Researcher: The target is a eukaryotic peptidyl-tRNA hydrolase.

Target sequence: MNITQILLQTVTDAKQMYADNYKLVLVIRTDLKMGKGKIAAQCAHAAVAAYKAATKYPEFLYAWEKCGQAKITLKVDSENALKEIAKQARTVGLLANIIQDAGHTQVKPGSKTVCAIGPGPAQMIDNVTGHLKLF

Starting minibinder: SEYERRLFMALVQYQDDKKEARTSLKVVKELIIQLAIENGGNFKLGRYFIKRARRTYRNLMKLIKKVYKQRVKQIKKENQ

Backbone model:
């Protein structure tokens, strides 16, 4: 039994997490033709939902706070693309939070508008979302 | 006797294992605090890893005791 090495693994893991960058990605549907104000509000909803969900995984939340709660906006052009990116994120263990609009203006009630992916290690997020274009 | 010697050595190893675990936890906590200092005072992340180290320590203490009990049982079984 290697008692000291087992406990030292926690230091190795801590070193890695202090060294990693962390971010939140907001994936926006451009096909909905939302105005700038609507996009901003939907992204805010997504960020709040991601924060609330991340409280269950405080190590990622604390690491993301170290990185200034970095947020990157990306785009997709369909509901199916949005749902697929969320599925891919969940498959690798990242949080994915899809925002459905209440339908007050510009979009149909219940429309899926933005997906928040993470917060999480930047490399994990890039492996899922790196092919998407910036908004 | 050889039997008594083997039982005594098992107890010594058990005590040494417990001491190693306690000492290692102290060192791990100190290293994590140093990491937090080196990384702009991010002590929230440091506290998370200290809590994780304490959980690992508790699990190790249970395992150390279980291994000791199994070793004593085997020594008794081998003594005819």
């Amino acid at each position: 039994m290697n008692i000291t090495q087992i406990l030292l693994q926690t230091v190795t893991d801590a070193k890695q997490m202090y060294a990693d960058n962390y971010k939140l990605v907001l994936v926006i549907r451009t096909d909905l033709k939302m105005g700038k104000g609507k996009i901003a509000a939907q992204c805010a909803h997504a960020a709040v939902a991601a924060y609330k969900a991340a409280t269950k995984y405080p190590e990622f939340l604390y690491a993301w706070e170290k990185c200034g709660q970095a947020k990157i906006t990306l785009k997709v052009d369909s509901e199916n693309a949005l749902k697929e990116i969320a599925k891919q994120a969940r498959t690798v263990g990242l949080l994915a939070n899809i925002i459905q609009d209440a339908g007050h203006t510009q979009v149909k009630p219940g429309s899926k508008t933005v997906c928040a992916i993470g917060p999480g290690p930047a490399q994990m997020i890039d492996n899922v979302t790196g092919h998407l274009k910036l908004f | 006797s050889e039997y008594e010697r083997r039982l005594f050595m098992a107890l010594v190893q058990y005590q040494d294992d417990k001491k190693e675990a306690r000492t290692s936890l102290k060192v791990v906590k100190e290293l994590i605090i140093q990491l937090a200092i080196e990384n702009g005072g991010n002590f929230k992340l440091g506290r998370y890893f200290i809590k994780r180290a304490r959980r690992t320590y508790r699990n190790l203490m249970k395992l150390i005791k279980k291994v000791y009990k199994q070793r004593v049982k085997q020594i008794k079984k081998e003594n005819q």

Modeller: All structures and changes in binding here are computed, not measured.

Researcher: What does L45M, in the binder's second helix, do?

Modeller: Predicted affinity is essentially unchanged, so the starting design remains the reference. Leu45 lies against the target's Met17, Tyr18 and Tyr62. The flexible methionine keeps Met17 and Tyr18 but trades Tyr62 for Tyr22 and Glu59, apparently an even exchange.

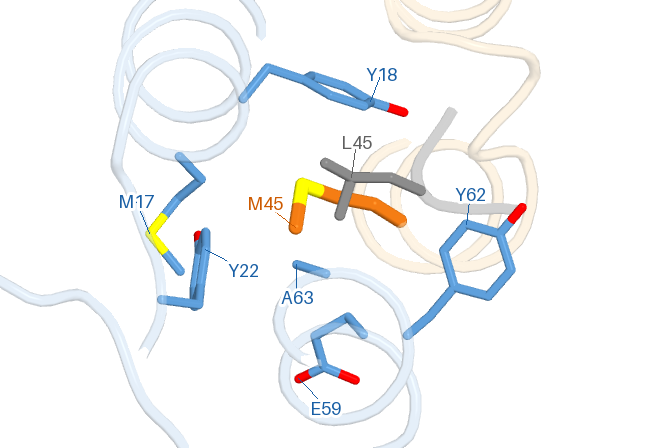
L45M beside target Met17, Tyr18, Tyr22, Glu59 and Tyr62, with the old side chain gray, the new one orange and the target's residues blue. In every panel, a dashed line is a polar contact in that particular model; the description keeps to bonds found in a majority of the models.

Researcher: And D17L+E20T+K44Y+Y48K, spread over the first and second helices?

Modeller: It is predicted to bind about as tightly, and the reference stays. Leu17 and Thr20 still meet the target's Ile3, but Glu20's hydrogen bonds to target Thr4 go. Tyr44 gives up lysine's salt bridge with target Glu65 and spreads over Pro58, Glu59 and Tyr62, covering ground that Lys48 largely vacates. Gains and losses may cancel.

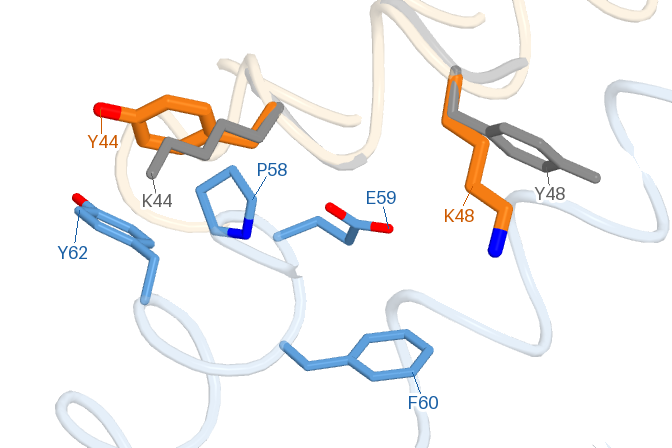
K44Y+Y48K near target Pro58, Glu59, Phe60 and Tyr62, with the old binder laid onto the new pose.

Researcher: What about K44R alone?

Modeller: Predicted affinity holds steady, so the change is not kept. Arginine, like lysine, is long and positive, and it both rests on the target's Tyr62 and pairs with Glu65.

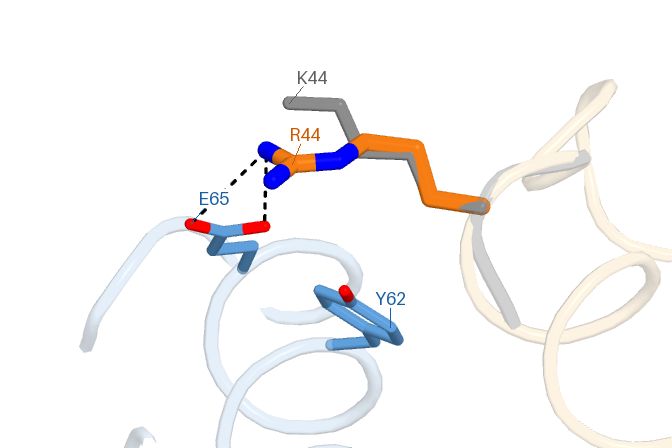
K44R with target Tyr62 and Glu65.

Researcher: How does S24T+L45M+Y48L+F49L fare?

Modeller: This is expected to be a stronger binder, and it becomes the reference. In the first helix, Thr24 keeps serine's hydrogen bond to target Thr4. In the second, Met45 adds the target's Glu59 and Ala63, Leu48 adds Pro58, and Leu49 leaves Thr10 and Asp13 for Tyr18 while staying on Ala14 and Met17. The binder's Arg52 gains a salt bridge with Glu59, while Lys44 loses its bridge to Glu65. Replacing the rings with leucines may let the helix settle better, but no single change can take the credit, and L45M alone is neutral.

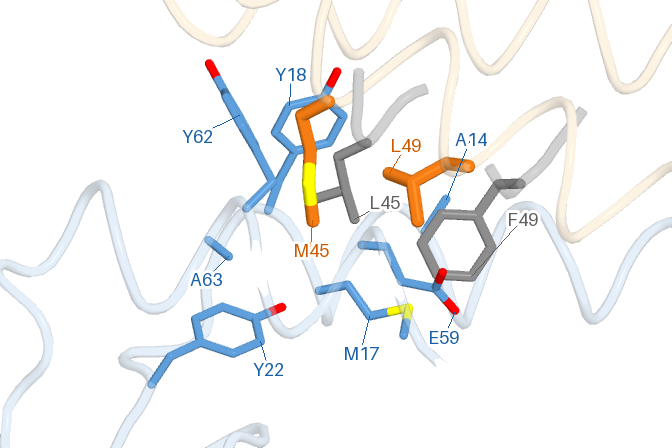
L45M+F49L among target Ala14, Met17, Tyr18, Glu59, Tyr62 and Ala63.

Researcher: From there, what happens with K44I+L48F+L49I+L60V, all in the second helix?

Modeller: Predicted affinity decreases, and the reference stands. Ile44 extends to the target's Pro58 and Glu59, while Phe48 swaps Pro58 and Tyr62 for Met17 and Phe60. Ile49 keeps leucine's partners, but the shorter Val60 no longer reaches target Leu7. The binder's Met45 also loses Tyr62 and Ala63. All these side chains are hydrophobic, so shape may be the problem, though the culprit is unclear.

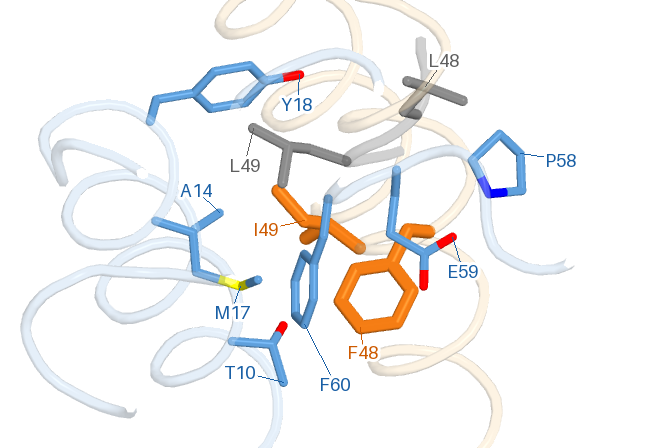
L49I+L48F near target Ala14, Met17, Tyr18, Pro58, Glu59 and Phe60.

Researcher: And L49N by itself?

Modeller: It is predicted to bind more weakly, so Leu49 stays. Leucine covers the target's Ala14, Met17 and Tyr18, whereas asparagine retains only Ala14. The backbone hydrogen bond from the binder's Gly46 to Tyr18 also disappears. The two side chains are similar in size, which suggests that a polar amide is poorly suited to this greasy patch.

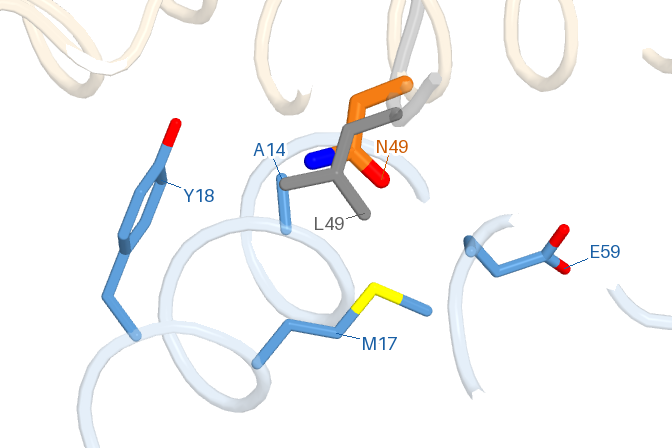
L49N facing target Ala14, Met17, Tyr18 and Glu59.

Researcher: What does M45K do, one helical turn away?

Modeller: A weaker binder is expected, and methionine is retained. Lysine hydrogen-bonds to the backbone of target Met17 and still touches Tyr18, but abandons Glu59, Tyr62 and Ala63. The binder's Arg52 also loses its salt bridges to Asp13 and Glu59. The new hydrogen bond probably cannot repay the lost packing.

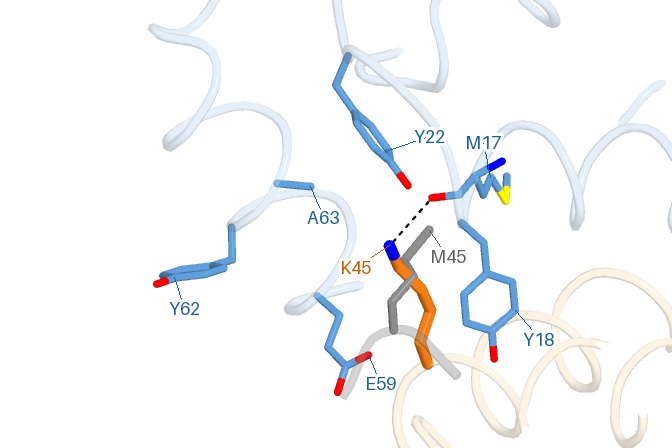
M45K near target Met17, Tyr18, Glu59, Tyr62 and Ala63.

Researcher: What about L60Y, further along that helix?

Modeller: Predicted affinity falls, so the reference keeps Leu60. Leucine nestles among the target's Ile3, Ile6 and Leu7, while tyrosine meets only Ile3. The binder's Asp17 loses Ile3, and Glu20 loses its hydrogen bond to the Thr4 backbone. The rigid ring seems too bulky here and may disturb the neighbouring helix.

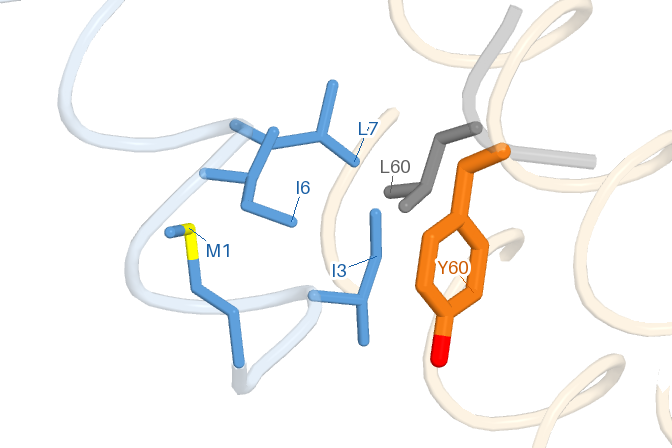
L60Y beside target Met1, Ile3, Ile6 and Leu7.

Researcher: How about N39G, in the loop between those helices?

Modeller: The design is predicted to bind more weakly and is set aside. Asn39 leans on the target's Tyr18, and glycine has no side chain to do so. The binder's Ile32 also loses Ala14, and Met45 loses Ala63. A more flexible loop may add to the cost.

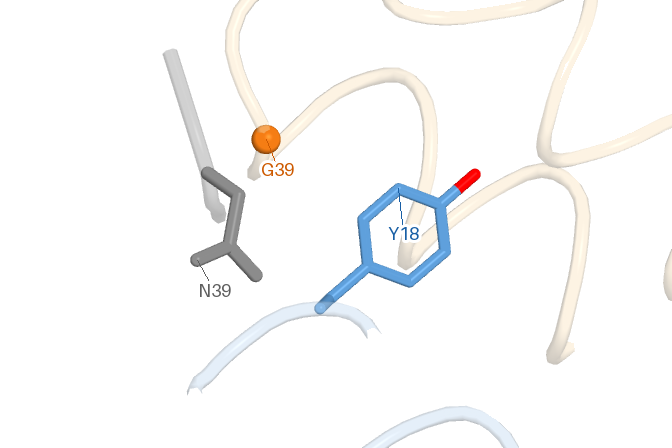
N39G next to target Tyr18.

Researcher: And N42D, in the same loop?

Modeller: Predicted affinity increases, making this the new reference. Aspartate preserves asparagine's backbone hydrogen bond to the target's Tyr18 and its hydrogen bond to Tyr62. It adds packing against Tyr62 and a salt bridge with Lys66. The likely benefit is a complementary charge with almost no change in shape.

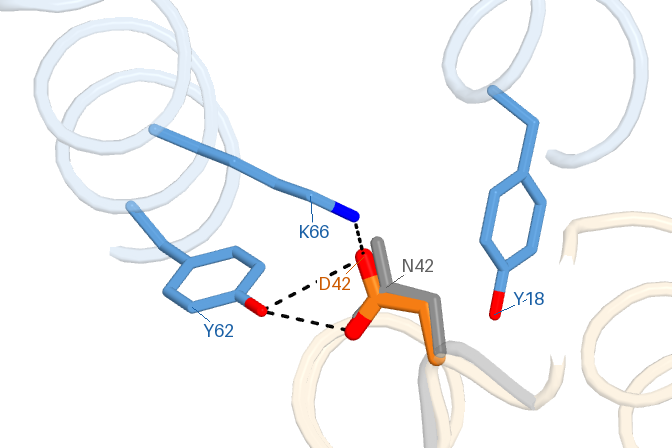
N42D with target Tyr18, Tyr62 and Lys66.

Researcher: What comes of T24H+L31Y+M45R+L63F, across both helices?

Modeller: It is expected to be a far weaker binder and is not adopted. In the reference, Thr24 meets the target's Thr4 and Leu7, Leu31 meets Val11, Met45 lies between Tyr18 and Tyr62, and Leu63 meets Met1. The new design cannot be placed reliably on the target, so its contacts are unknown. Crowding by larger side chains is plausible, but the blame cannot be assigned.

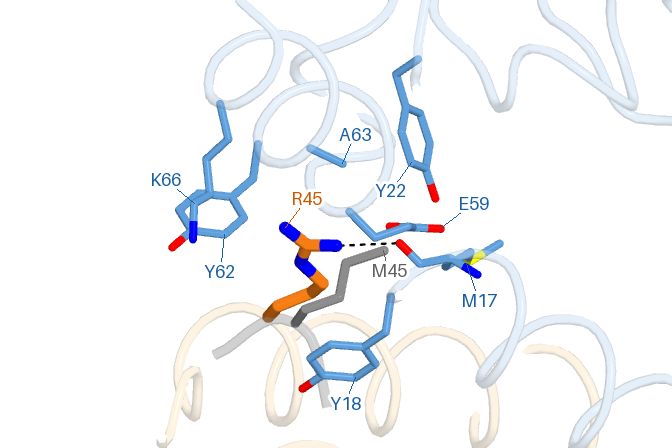
M45R near target Met17, Tyr18, Glu59, Tyr62 and Lys66.

Researcher: And E20G+L31E+K44E+R52Q?

Modeller: Predicted affinity drops, leaving the reference in place. Gly20 cannot reproduce glutamate's hydrogen bonds to target Thr4, and neutral Gln52 forfeits arginine's salt bridges with Asp13 and Glu59. Glu31 still touches the target's Val11, though it sets a charge against a nonpolar side chain, and Glu44 stays on Tyr62. The lost polar links may matter, but these changes are not separated here.

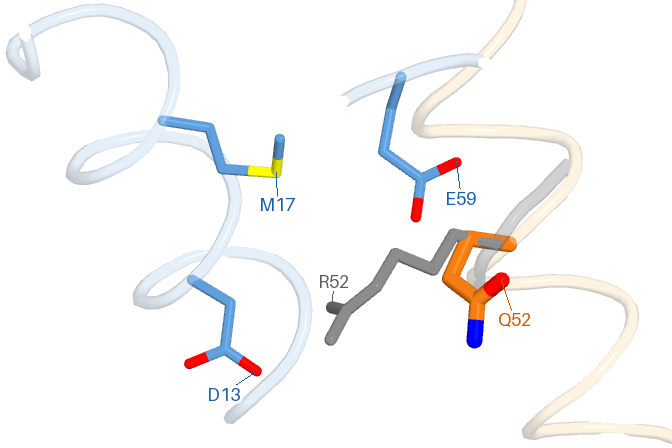
R52Q near target Asp13, Met17 and Glu59.

Researcher: What does L63M do, late in the second helix?

Modeller: It is predicted to bind much as before, so Leu63 remains. Either hydrophobic side chain touches the target's Met1, at the end of its chain, where the fit is probably forgiving.

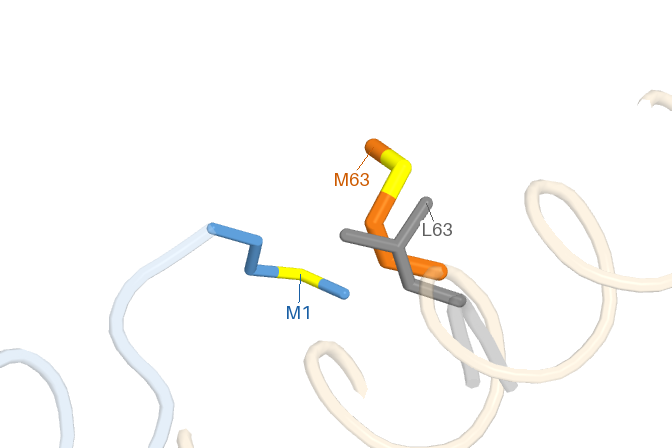
L63M beside target Met1.

Researcher: And V67L, a turn beyond it?

Modeller: Predicted affinity hardly moves, and the reference keeps valine. Val67 only grazes the target's Met1, and the longer leucine makes fuller contact. Extra packing at this edge seems to be worth little.

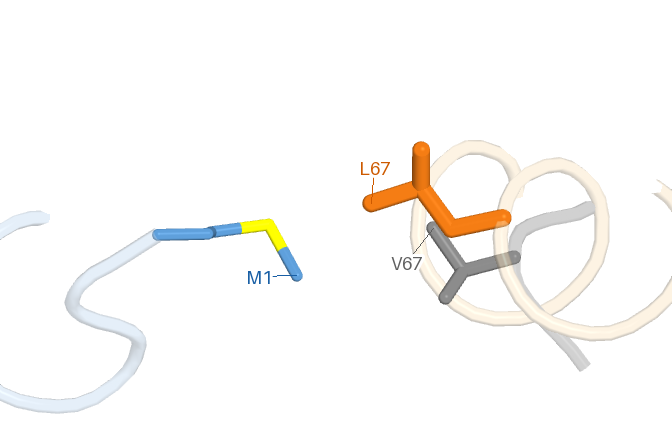
V67L beside target Met1.

Researcher: What about T56L, in the middle of that helix?

Modeller: It is expected to be neither a stronger nor a weaker binder, so Thr56 stays. Leucine exchanges threonine's contact with target Thr10 for Ile6 and Leu7, and the binder's Arg55 gains a salt bridge with Glu59. The contacts look favorable and do not explain why nothing is gained.

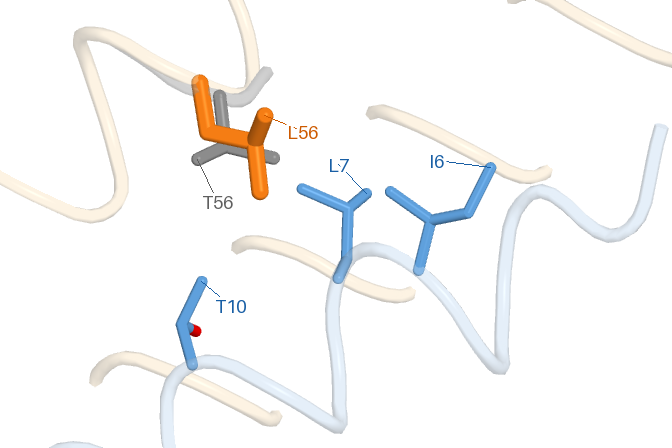
T56L among target Ile6, Leu7 and Thr10.

Researcher: How does K44E do on its own?

Modeller: This design is predicted to bind more tightly and takes over as the reference. Lysine and glutamate both rest on the target's Tyr62, so the contacts do not account for the gain. Lys44 has no salt bridge left to lose in this background, and a negative charge might suit the wider surroundings, which include target Lys66. The earlier loss with E20G+L31E+K44E+R52Q therefore probably comes from its other changes.

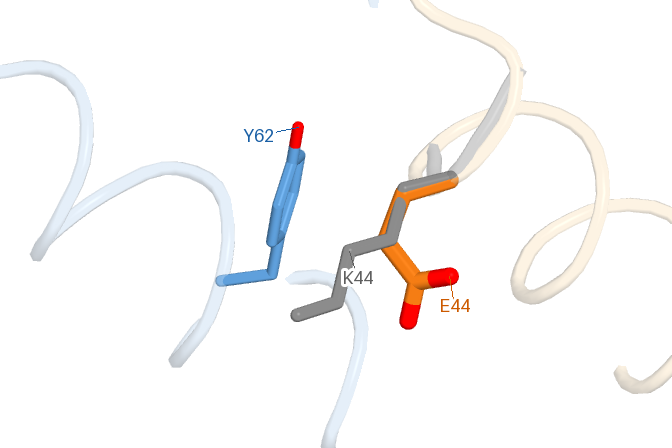
K44E against target Tyr62.

Researcher: And the same charge reversal in the first helix, K29E?

Modeller: Predicted affinity stays about level, and Lys29 is kept. Neither side chain makes lasting contact with the target, which suggests that added negative charge helps only in particular places.

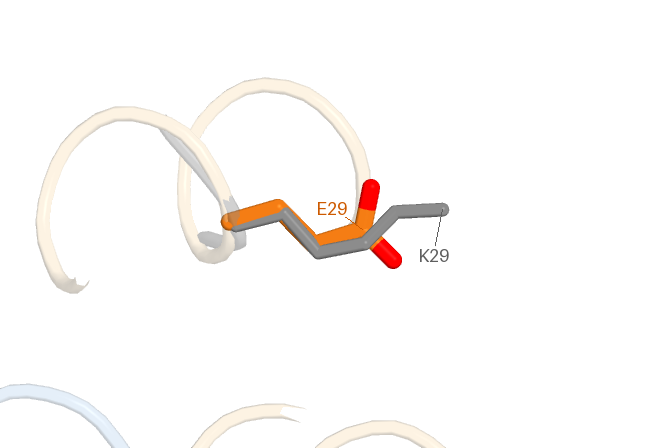
K29E, with no target residue close enough to be drawn.

Researcher: What happens with E20G+G46K+L48F+R52K?

Modeller: Predicted affinity decreases sharply, and the reference holds. Gly20 again loses the hydrogen bonds to target Thr4, as does the binder's Thr24. Lys52 is still positive but only brushes Asp13, without arginine's salt bridges or its packing on Met17. Lys46 keeps the backbone hydrogen bond to Tyr18, and Phe48 keeps Pro58, Glu59 and Tyr62, though their bulk may strain the fit. Both designs that change Glu20 and Arg52 together fare worse, but neither isolates a cause.

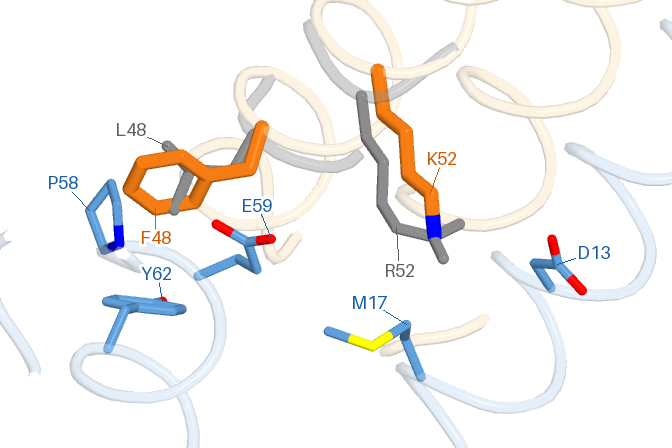
L48F+R52K near target Asp13, Met17, Pro58, Glu59 and Tyr62.

Researcher: Which design is best overall?

Modeller: The one carrying S24T+N42D+K44E+L45M+Y48L+F49L. It is predicted to bind far more tightly than the start, and its interface is modelled with confidence.

Final sequence: SEYERRLFMALVQYQDDKKEARTTLKVVKELIIQLAIENGGDFEMGRLLIKRARRTYRNLMKLIKKVYKQRVKQIKKENQ

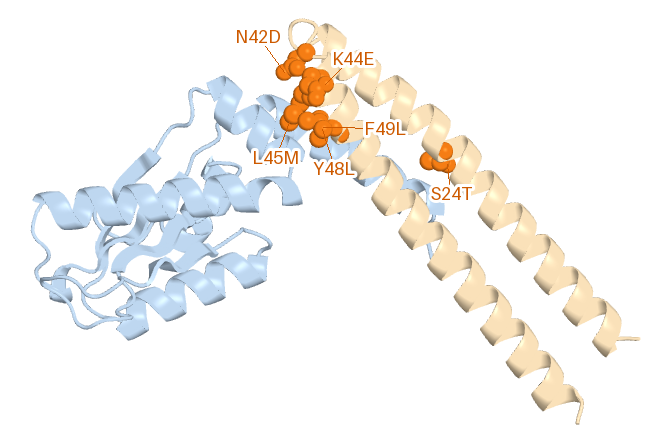
The whole final complex, with the target pale blue, the binder pale orange and the side chains that differ from the start as orange spheres.

Researcher: So what does this target want from a binder?

Modeller: The predictions favor nonpolar, non-aromatic side chains along the target helix running from Ile3 to Tyr18. The binder's Met45 and Leu49 cover Met17 and Tyr18, and Leu60 fits against Ile3, Ile6 and Leu7. Val28, Leu31 and Leu35 line the same target helix, while Leu48 reaches across to Pro58 and Tyr62.

Around that core, they favor the binder's Asn39 against Tyr18, aspartate at 42 to pair with Lys66, and glutamate at 44 beside Tyr62. Arg52, bridging Asp13 and Glu59, and Glu20, bonding to Thr4, look worth keeping, although the evidence comes only from combined changes and one design tolerates Thr20.

They disfavor lysine at binder position 45, asparagine at 49, tyrosine at 60 and glycine at 39. The hydrophobic swaps at 56, 63 and 67 bring no predicted gain.